Engineering a minibinder for a secreted Streptomyces protein

The target is a secreted protein/lipoprotein from Streptomyces.

Target sequence: MGGCTASNSPASSKPSHAPTALSQSPRSPTDVRDGAVIAAYTSSWDAQTEAYSKASSAGTSLQKNTTFKALADVERDLAAMRKAGQVTTGRPVIRPRVVTVTHGSVPTATVVDCVDTTNWTLVDKASKRKVPLPTTRLITYVSTATLEQWGTMWMVTKLTAQEQAC

Starting minibinder sequence: QKKPIFKRMMKYIEEEIGEYMTPEQKERFEKFMKAMMEAAEASDEEEDEEEDDAFFEELAQMNKEAMKLRGAVDPDNYTLEGLRVRKKQ

Folding the sequences together gives this model.
Amino acid sequence: MGGCTASNSPASSKPSHAPTALSQSPRSPTDVRDGAVIAAYTSSWDAQTEAYSKASSAGTSLQKNTTFKALADVERDLAAMRKAGQVTTGRPVIRPRVVTVTHGSVPTATVVDCVDTTNWTLVDKASKRKVPLPTTRLITYVSTATLEQWGTMWMVTKLTAQEQAC
Amino acid sequence: QKKPIFKRMMKYIEEEIGEYMTPEQKERFEKFMKAMMEAAEASDEEEDEEEDDAFFEELAQMNKEAMKLRGAVDPDNYTLEGLRVRKKQ
């Protein structure tokens, strides 16, 4: 009876299904929608991380949750990395939050995130050595995303790295 | 279902890519988008999940092609935005 929902969110870790919360079930369509938006956004970043680790989106699920400018920008990064012989190791830590959700024939959502790249490293593919990076780069930065609901699936359509640390 | 998504795609391409296209490229994209919209209208009436996967793959490919036309997808001039790396000139 609650098994399928619990299996979908074990990564949330805190016993969000704990009785003391009293708000275990979604209280509104907004709560359910926000959860779906965050899940799609997270899936997009998981696929991006995999793609960056091999400088290619081939064999990843990137296109399932990422399209338009967001997909184009990632592919642009991947192409530059392939030309330079570079890949990433590790992974970013994300802390996304839904800011707005709008209605319409294609519902939209805005997500604001703090992307922490402390353990996300650019390396030369052949040697595995770290690529020197400017000391002025933002290791943590605010990211803003736009998502659109296509059918039942939320798609990340735009992903903008802000000039703002978090 | 698919028709609103195509309208969003057409708007996106017009807004983000349109000023970088030659008239010849605009005509090619308009013809392609019209064909895709007509296919999407037919698919809405007899939709199945395998057909939807192929539809979204075609959209992704078209998006890649459109971004190449923008000229902003040049690996030599690109900064790695996700890692906040700026390419040295």
């Amino acid at each position: 009876m609650g098994g399928c929902t619990a299996s979908n969110s074990p990564a949330s870790s805190k016993p969000s299904h704990a009785p003391t919360a009293l708000s275990q079930s979604p209280r509104s369509p907004t709560d359910v929608r926000d959860g779906a938006v965050i899940a799609a956004y997270t899936s997009s970043w998981d696929a991006q991380t995999e793609a960056y680790s091999k400088a290619s989106s081939a064999g990843t699920s990137l296109q399932k949750n990422t399209t338009f400018k967001a997909l184009a920008d990632v592919e642009r990064d991947l192409a530059a990395m392939r030309k330079a012989g570079q890949v990433t190791t590790g992974r970013p830590v994300i802390r996304p939050r839904v800011v707005t959700v709008t209605h319409g024939s294609v519902p939209t959502a805005t997500v604001v995130d703090c992307v922490d790249t402390t353990n996300w490293t650019l390396v030369d593919k052949a040697s595995k050595r770290k690529v020197p990076l400017p000391t002025t780069r933002l290791i943590t930065y605010v990211s803003t995303a736009t998502l659109e609901q296509w059918g039942t699936m939320w798609m990340v359509t735009k992903l903008t790295a802000q000039e703002q640390a978090c | 279902q698919k028709k609103p998504i195509f309208k969003r795609m057409m708007k996106y391409i017009e807004e983000e890519i349109g000023e970088y296209m030659t008239p010849e490229q605009k005509e090619r994209f308009e013809k392609f988008m019209k064909a895709m919209m007509e296919a999407a209208e037919a698919s809405d009436e007899e939709e199945d999940e395998e057909e939807d996967d192929a539809f979204f793959e075609e959209l992704a490919q078209m998006n890649k092609e459109a971004m190449k036309l923008r000229g902003a997808v040049d690996p030599d001039n690109y900064t790695l935005e996700g890692l906040r790396v700026r390419k040295k000139q």

All structures here are computed, and every effect on binding is estimated from those models rather than measured.

The first variant, R8Q+R84E, is predicted to be deleterious relative to the starting design, which remains the template. In the template, binder Arg8 forms a salt bridge with target Glu148 and lies against Val106, while binder Arg84 rests on target Tyr141 and Ala161. The variant cannot be docked reliably. Glutamine cannot form a salt bridge, and glutamate may be unwelcome near target Glu163, so either change could be responsible.

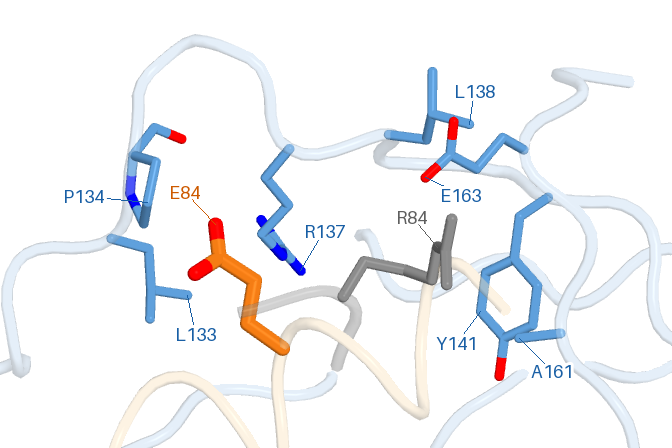
R84E near target Tyr141, Ala161 and Glu163, with the old side chain in gray, the new one in orange and target residues in blue. Throughout, dashed lines are the polar contacts of just the one model drawn; the discussion ignores those that don't recur across predictions.

V85P is predicted to be beneficial and becomes the template. Val85, in the binder's C-terminal loop, only grazes the target, whereas proline settles against target Leu138, Tyr141, Ala161 and Gln162. Its ring restricts the backbone and offers a nonpolar surface, which probably outweighs the loss of a hydrogen bond between the binder's Gly82 backbone and target Tyr141.

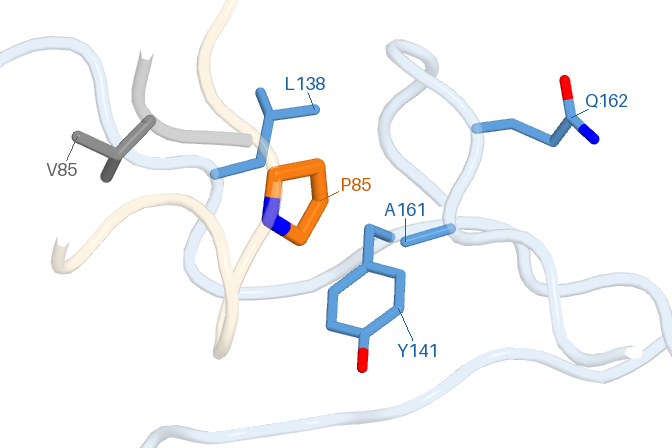
V85P beside target Leu138, Tyr141, Ala161 and Gln162, with the old binder laid onto the new pose.

For D53V+E57K+Y78I+K87D, the predicted effect is deleterious, and the template is kept. Valine removes the charge that pairs binder Asp53 with target Lys64. The variant also replaces binder Tyr78, which touches target Asp77 and Ala80, and binder Lys87, which touches target Thr136 and Leu138. Without a dependable model of the new complex, these effects cannot be separated.

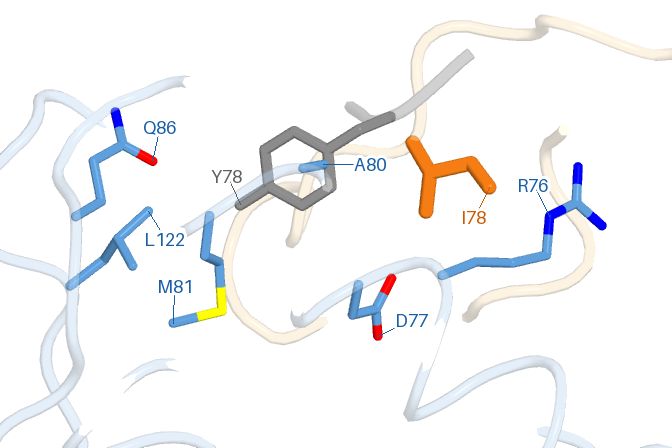
Y78I among target Arg76, Asp77, Ala80 and Met81.

P85Q+K87H is predicted to be strongly deleterious and is discarded. Both original loop residues lie against target Leu138, and the variant finds no convincing placement. Given the earlier result for V85P, losing the proline is a plausible cause, although histidine may contribute.

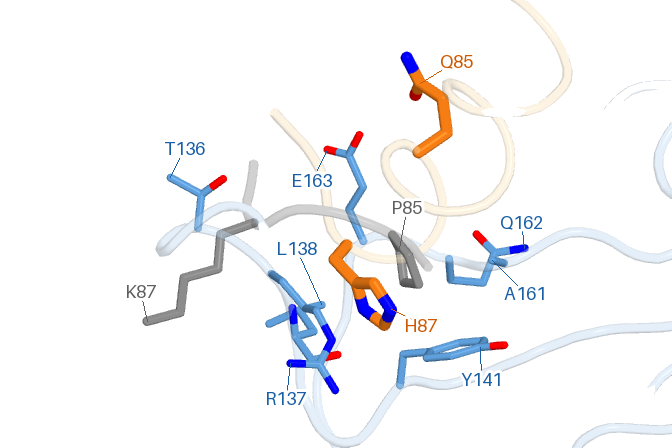
P85Q+K87H near target Thr136, Leu138 and Tyr141, with the variant laid onto the earlier pose.

The change Y12I, in the binder's first helix, is predicted to be neutral, so tyrosine stays. Either side chain leans on target Phe68, suggesting that an aliphatic group can serve here. The binder shifts, gaining contacts with target Val106 and Thr152 while its Phe56 leaves target Met153.

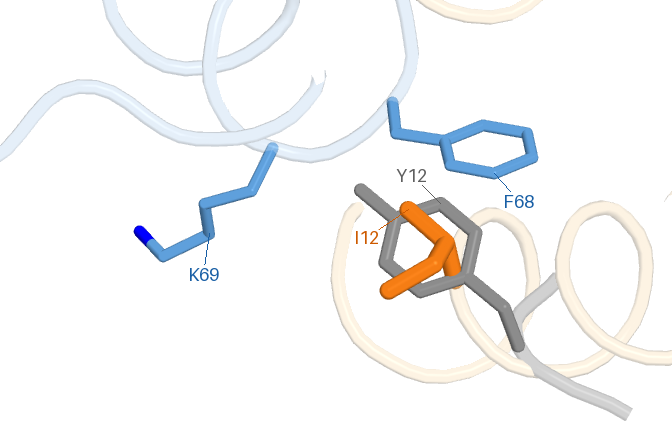
Y12I beside target Phe68 and Lys69, with the old binder laid onto the new pose.

Y78P+G82N is predicted to be deleterious and is not retained. It removes the binder ring that meets target Asp77 and Ala80, along with a glycine that has no steady partner. Both changes narrow the shapes open to the loop, but the modelled complex is too uncertain to confirm that explanation.

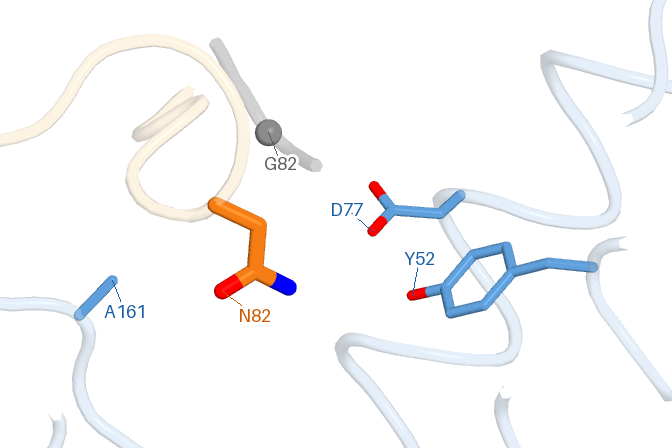
G82N near target Tyr52, Asp77 and Ala161, with the variant laid onto the earlier pose.

For I5Q, the prediction is strongly deleterious, and isoleucine is kept. Ile5, in the binder's first helix, sits against target Trp150, and with glutamine no reliable complex emerges. Because this change is made alone, it points to the position itself: a polar amide is probably a poor replacement for a branched hydrocarbon against the indole ring.

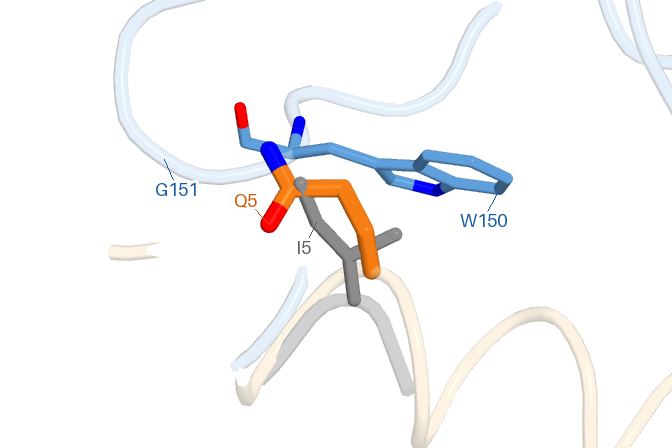
I5Q beside target Trp150 and Gly151, with the variant laid onto the earlier pose.

Q1E+R8Q+G82L is predicted to be strongly deleterious, leaving the template unchanged. Of these binder residues, only Arg8 has steady contacts, touching target Phe68 and Val106 and pairing with Glu148. The variant has no well-defined binding mode. Suspicion falls again on the lost salt bridge, although R8Q has not been isolated.

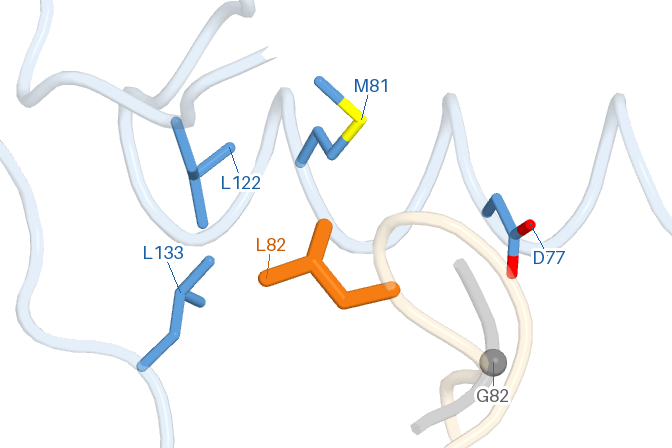
G82L near target Asp77, Met81, Leu122 and Leu133.

R86E is predicted to be neutral and is not adopted. Both side chains at this binder loop position merely brush target Glu163, which may be why even a charge reversal matters little.

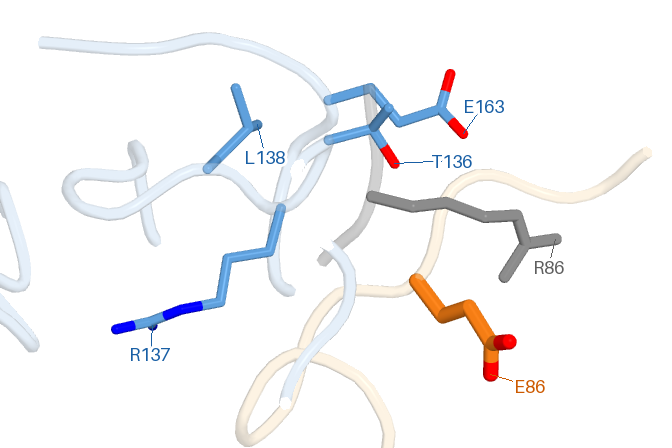
R86E near target Arg137, Leu138 and Glu163.

P4E is predicted to be beneficial and is carried forward. Pro4, near the start of the binder's first helix, has no lasting contact, but glutamate hydrogen-bonds to target Ser105 and lies against Val106. Binder Gln1 also gains hydrogen bonds to the target backbone at Ser105, Gln149 and Gly151. Securing this end appears to outweigh lost packing at target Met153 and Ala161.

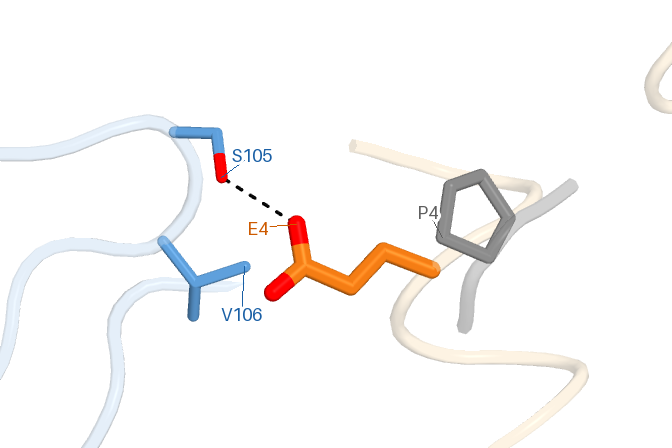
P4E beside target Ser105 and Val106, with the old binder laid onto the new pose.

With Y12W+K68R, the predicted effect is beneficial, and both changes enter the template. Binder Trp12 covers target Phe68 and Lys69 as tyrosine does, though without its hydrogen bond to the Lys69 backbone. In the binder's third helix, Arg68 keeps the contact with target Glu75. The larger ring may bury more surface, but the contacts do not explain the gain.

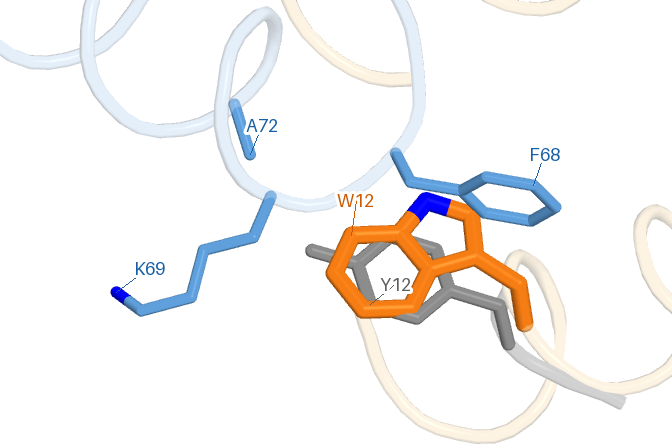
Y12W beside target Phe68, Lys69 and Ala72.

K64A+Y78H+R86N is predicted to be beneficial and supplies the new template. Binder His78 retains tyrosine's packing against target Asp77 and Ala80 and adds hydrogen bonds to Arg76 and Asp77. In the binder's third helix, Ala64 still touches target Gln63 but gives up lysine's hydrogen bonds, while binder Asn86 stays peripheral. Elsewhere, binder Leu80 reaches target Leu122 and binder Asp53 reaches target Met153. Histidine can both donate and accept hydrogen bonds, which may suit this charged patch, but the benefit belongs to the combination.

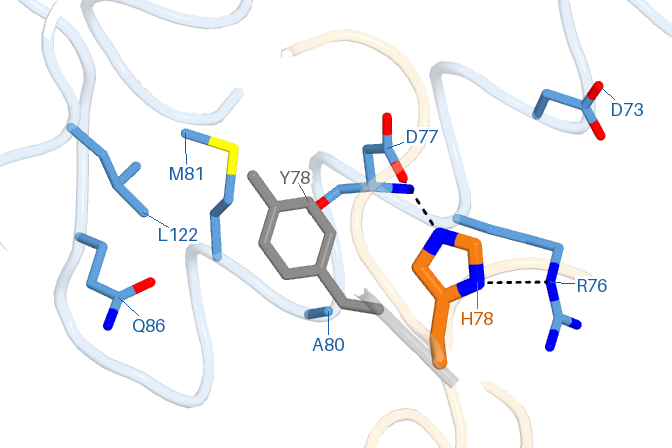
Y78H among target Arg76, Asp77 and Ala80.

The variant Q1N+K2L+N63E+G71A is predicted to be beneficial, and all its changes are kept. In the binder's third helix, Glu63 preserves a hydrogen bond to target Thr67, adds one to the Phe68 backbone, and fits against Thr67 and Leu71. Binder Ala71 meets target Glu75 and Arg76, which glycine hardly reaches, and alanine also favors helix formation. Binder Asn1 keeps the bond to target Ser105 and gains packing there and at Val106, but loses the bonds to Gln149 and Gly151. Binder Leu2 has no steady partner. A closer fit along the third helix is a reasonable, unproven explanation.

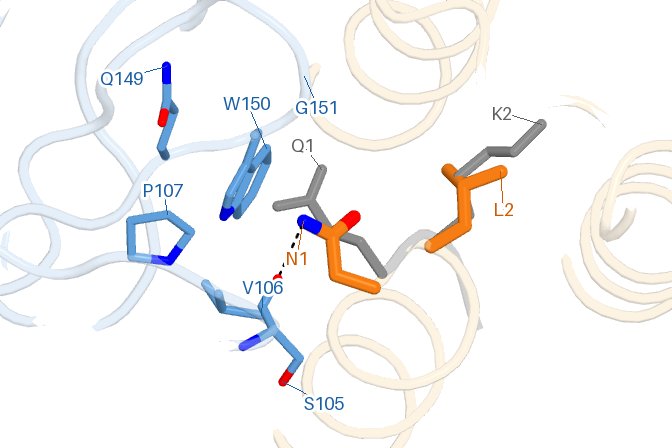
Q1N+K2L near target Ser105, Val106, Gln149 and Gly151.

E81H+G82V is predicted to be neutral, and the template stands. Where the original loop residues make little contact, binder His81 hydrogen-bonds to target Asp77, and binder Val82 nestles against target Trp45, Tyr52 and Trp120. Binder Asn1 loses its packing against target Ser105. The contacts do not explain why the additions bring no net gain.

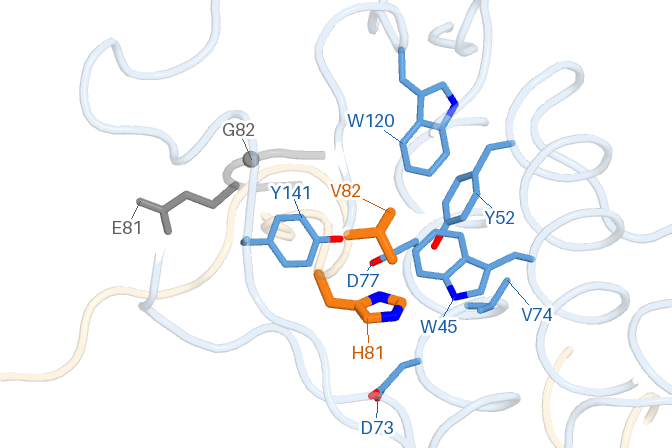
E81H+G82V near target Trp45, Tyr52, Asp77 and Trp120, with the old binder laid onto the new pose.

For D52E, the prediction is neutral, so aspartate remains. The longer side chain reaches from the binder's third helix to target Gly151, but this small contact appears to add little.

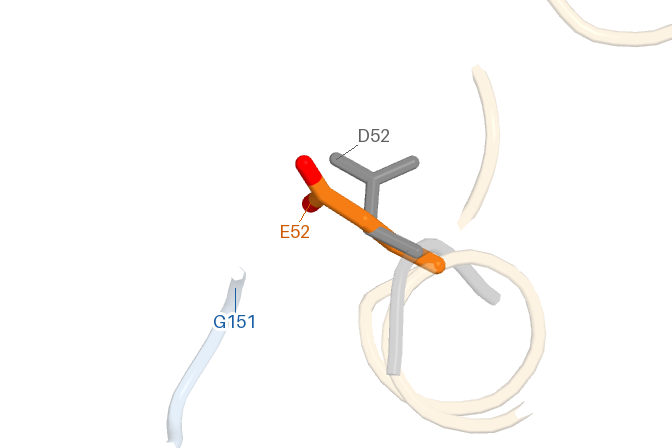
D52E beside target Gly151.

W12F+R68K+R84P+K87P is predicted to be neutral and is set aside. Binder Phe12 and Lys68 retain their predecessors' partners. In the loop, binder Pro84 gains contacts around target Trp120 and Arg137, and binder Pro87 around target Tyr141 and Ala161, while binder Leu83 moves off target Trp120. The loop may simply be trading contacts, or the changes may offset one another.

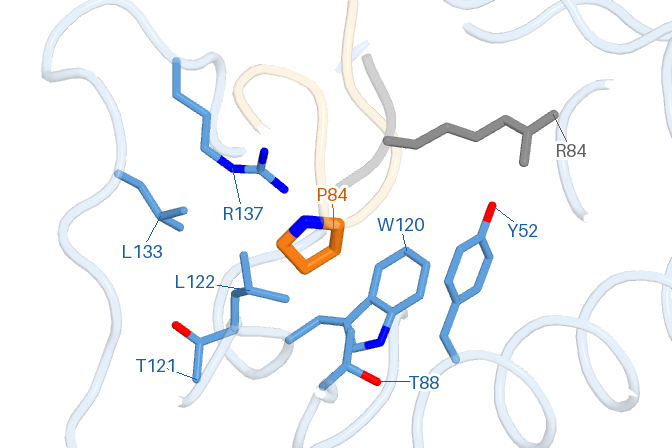
R84P near target Thr88, Trp120, Thr121 and Arg137.

M67V is predicted to be neutral, and methionine stays. From the binder's third helix, either residue lies against target Leu71, Ala72 and Glu75, so a smaller nonpolar group seems sufficient. Elsewhere, a contact with target Tyr141 appears as packing against Ser105 and Lys69 is lost.

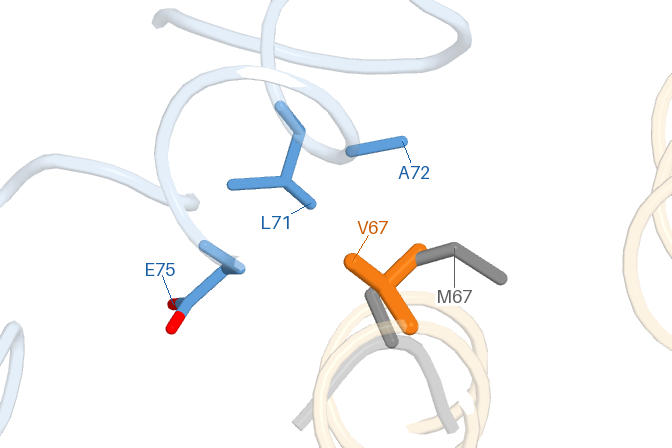
M67V beside target Leu71, Ala72 and Glu75.

The pair D52K+N86L is predicted to be neutral and is not taken up. Binder Lys52 loses aspartate's faint contact with target Gly151, and binder Leu86, like asparagine, only skims the surface around target Leu138. Both positions seem too peripheral to matter much.

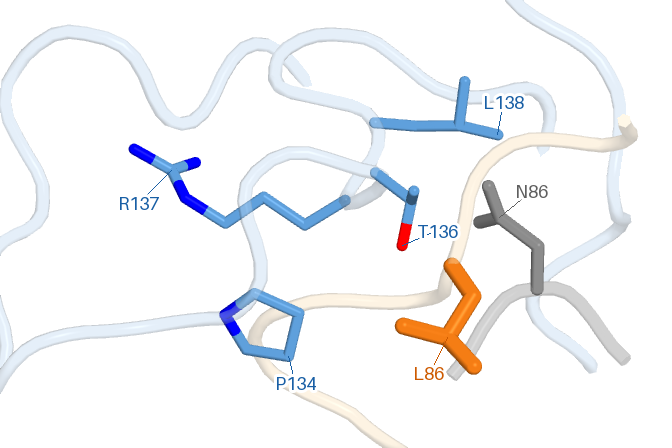
N86L near target Thr136, Arg137 and Leu138, with the old binder laid onto the new pose.

The best design combines Q1N+K2L+P4E+Y12W+N63E+K64A+K68R+G71A+Y78H+V85P+R86N. Its interface is modelled with confidence, and together the changes are predicted to be strongly beneficial relative to the start.

Final sequence: NLKEIFKRMMKWIEEEIGEYMTPEQKERFEKFMKAMMEAAEASDEEEDEEEDDAFFEELAQMEAEAMRLRAAVDPDNHTLEGLRPNKKQ

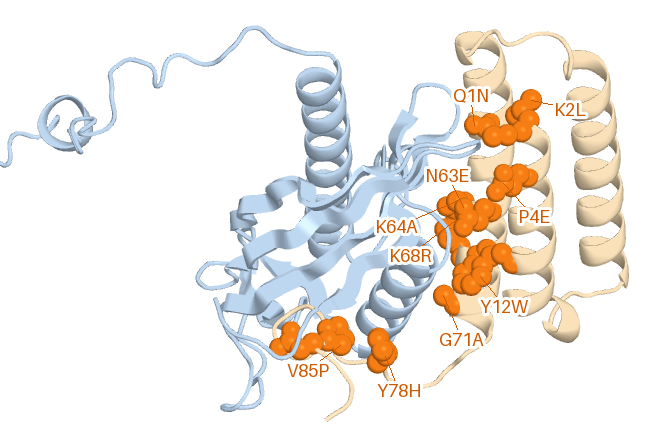
The final complex, with the target in pale blue, the binder in pale orange and side chains that differ from the start as orange spheres.

The predictions favor a binder whose first helix covers target Trp150 and Phe68 with nonpolar side chains. Binder Ile5 has the clearest support, Met9 shares that surface, and position 12 accepts several bulky hydrophobic residues. Polar contacts border this patch, with binder Glu4 bonding to target Ser105 and binder Arg8 pairing with target Glu148.

In the third helix, the favored design places binder Phe56 on target Trp150, a hydrogen-bond acceptor at position 63 by target Thr67, and nonpolar residues at 67 and 71 against the target helix around Glu75. In the loop, it has proline at 85, a hydrogen-bonding histidine at 78 facing target Asp77, and leucines at 80 and 83 against target Tyr52, Met81, Trp120 and Leu122. Of these choices, only the proline shows a predicted benefit in isolation.

The models argue against a polar residue at binder position 5 and, less directly, against removing Arg8 or Pro85 or placing isoleucine or proline at 78. They offer little reward for changes at peripheral positions 52 and 86, or for extra loop contacts as such.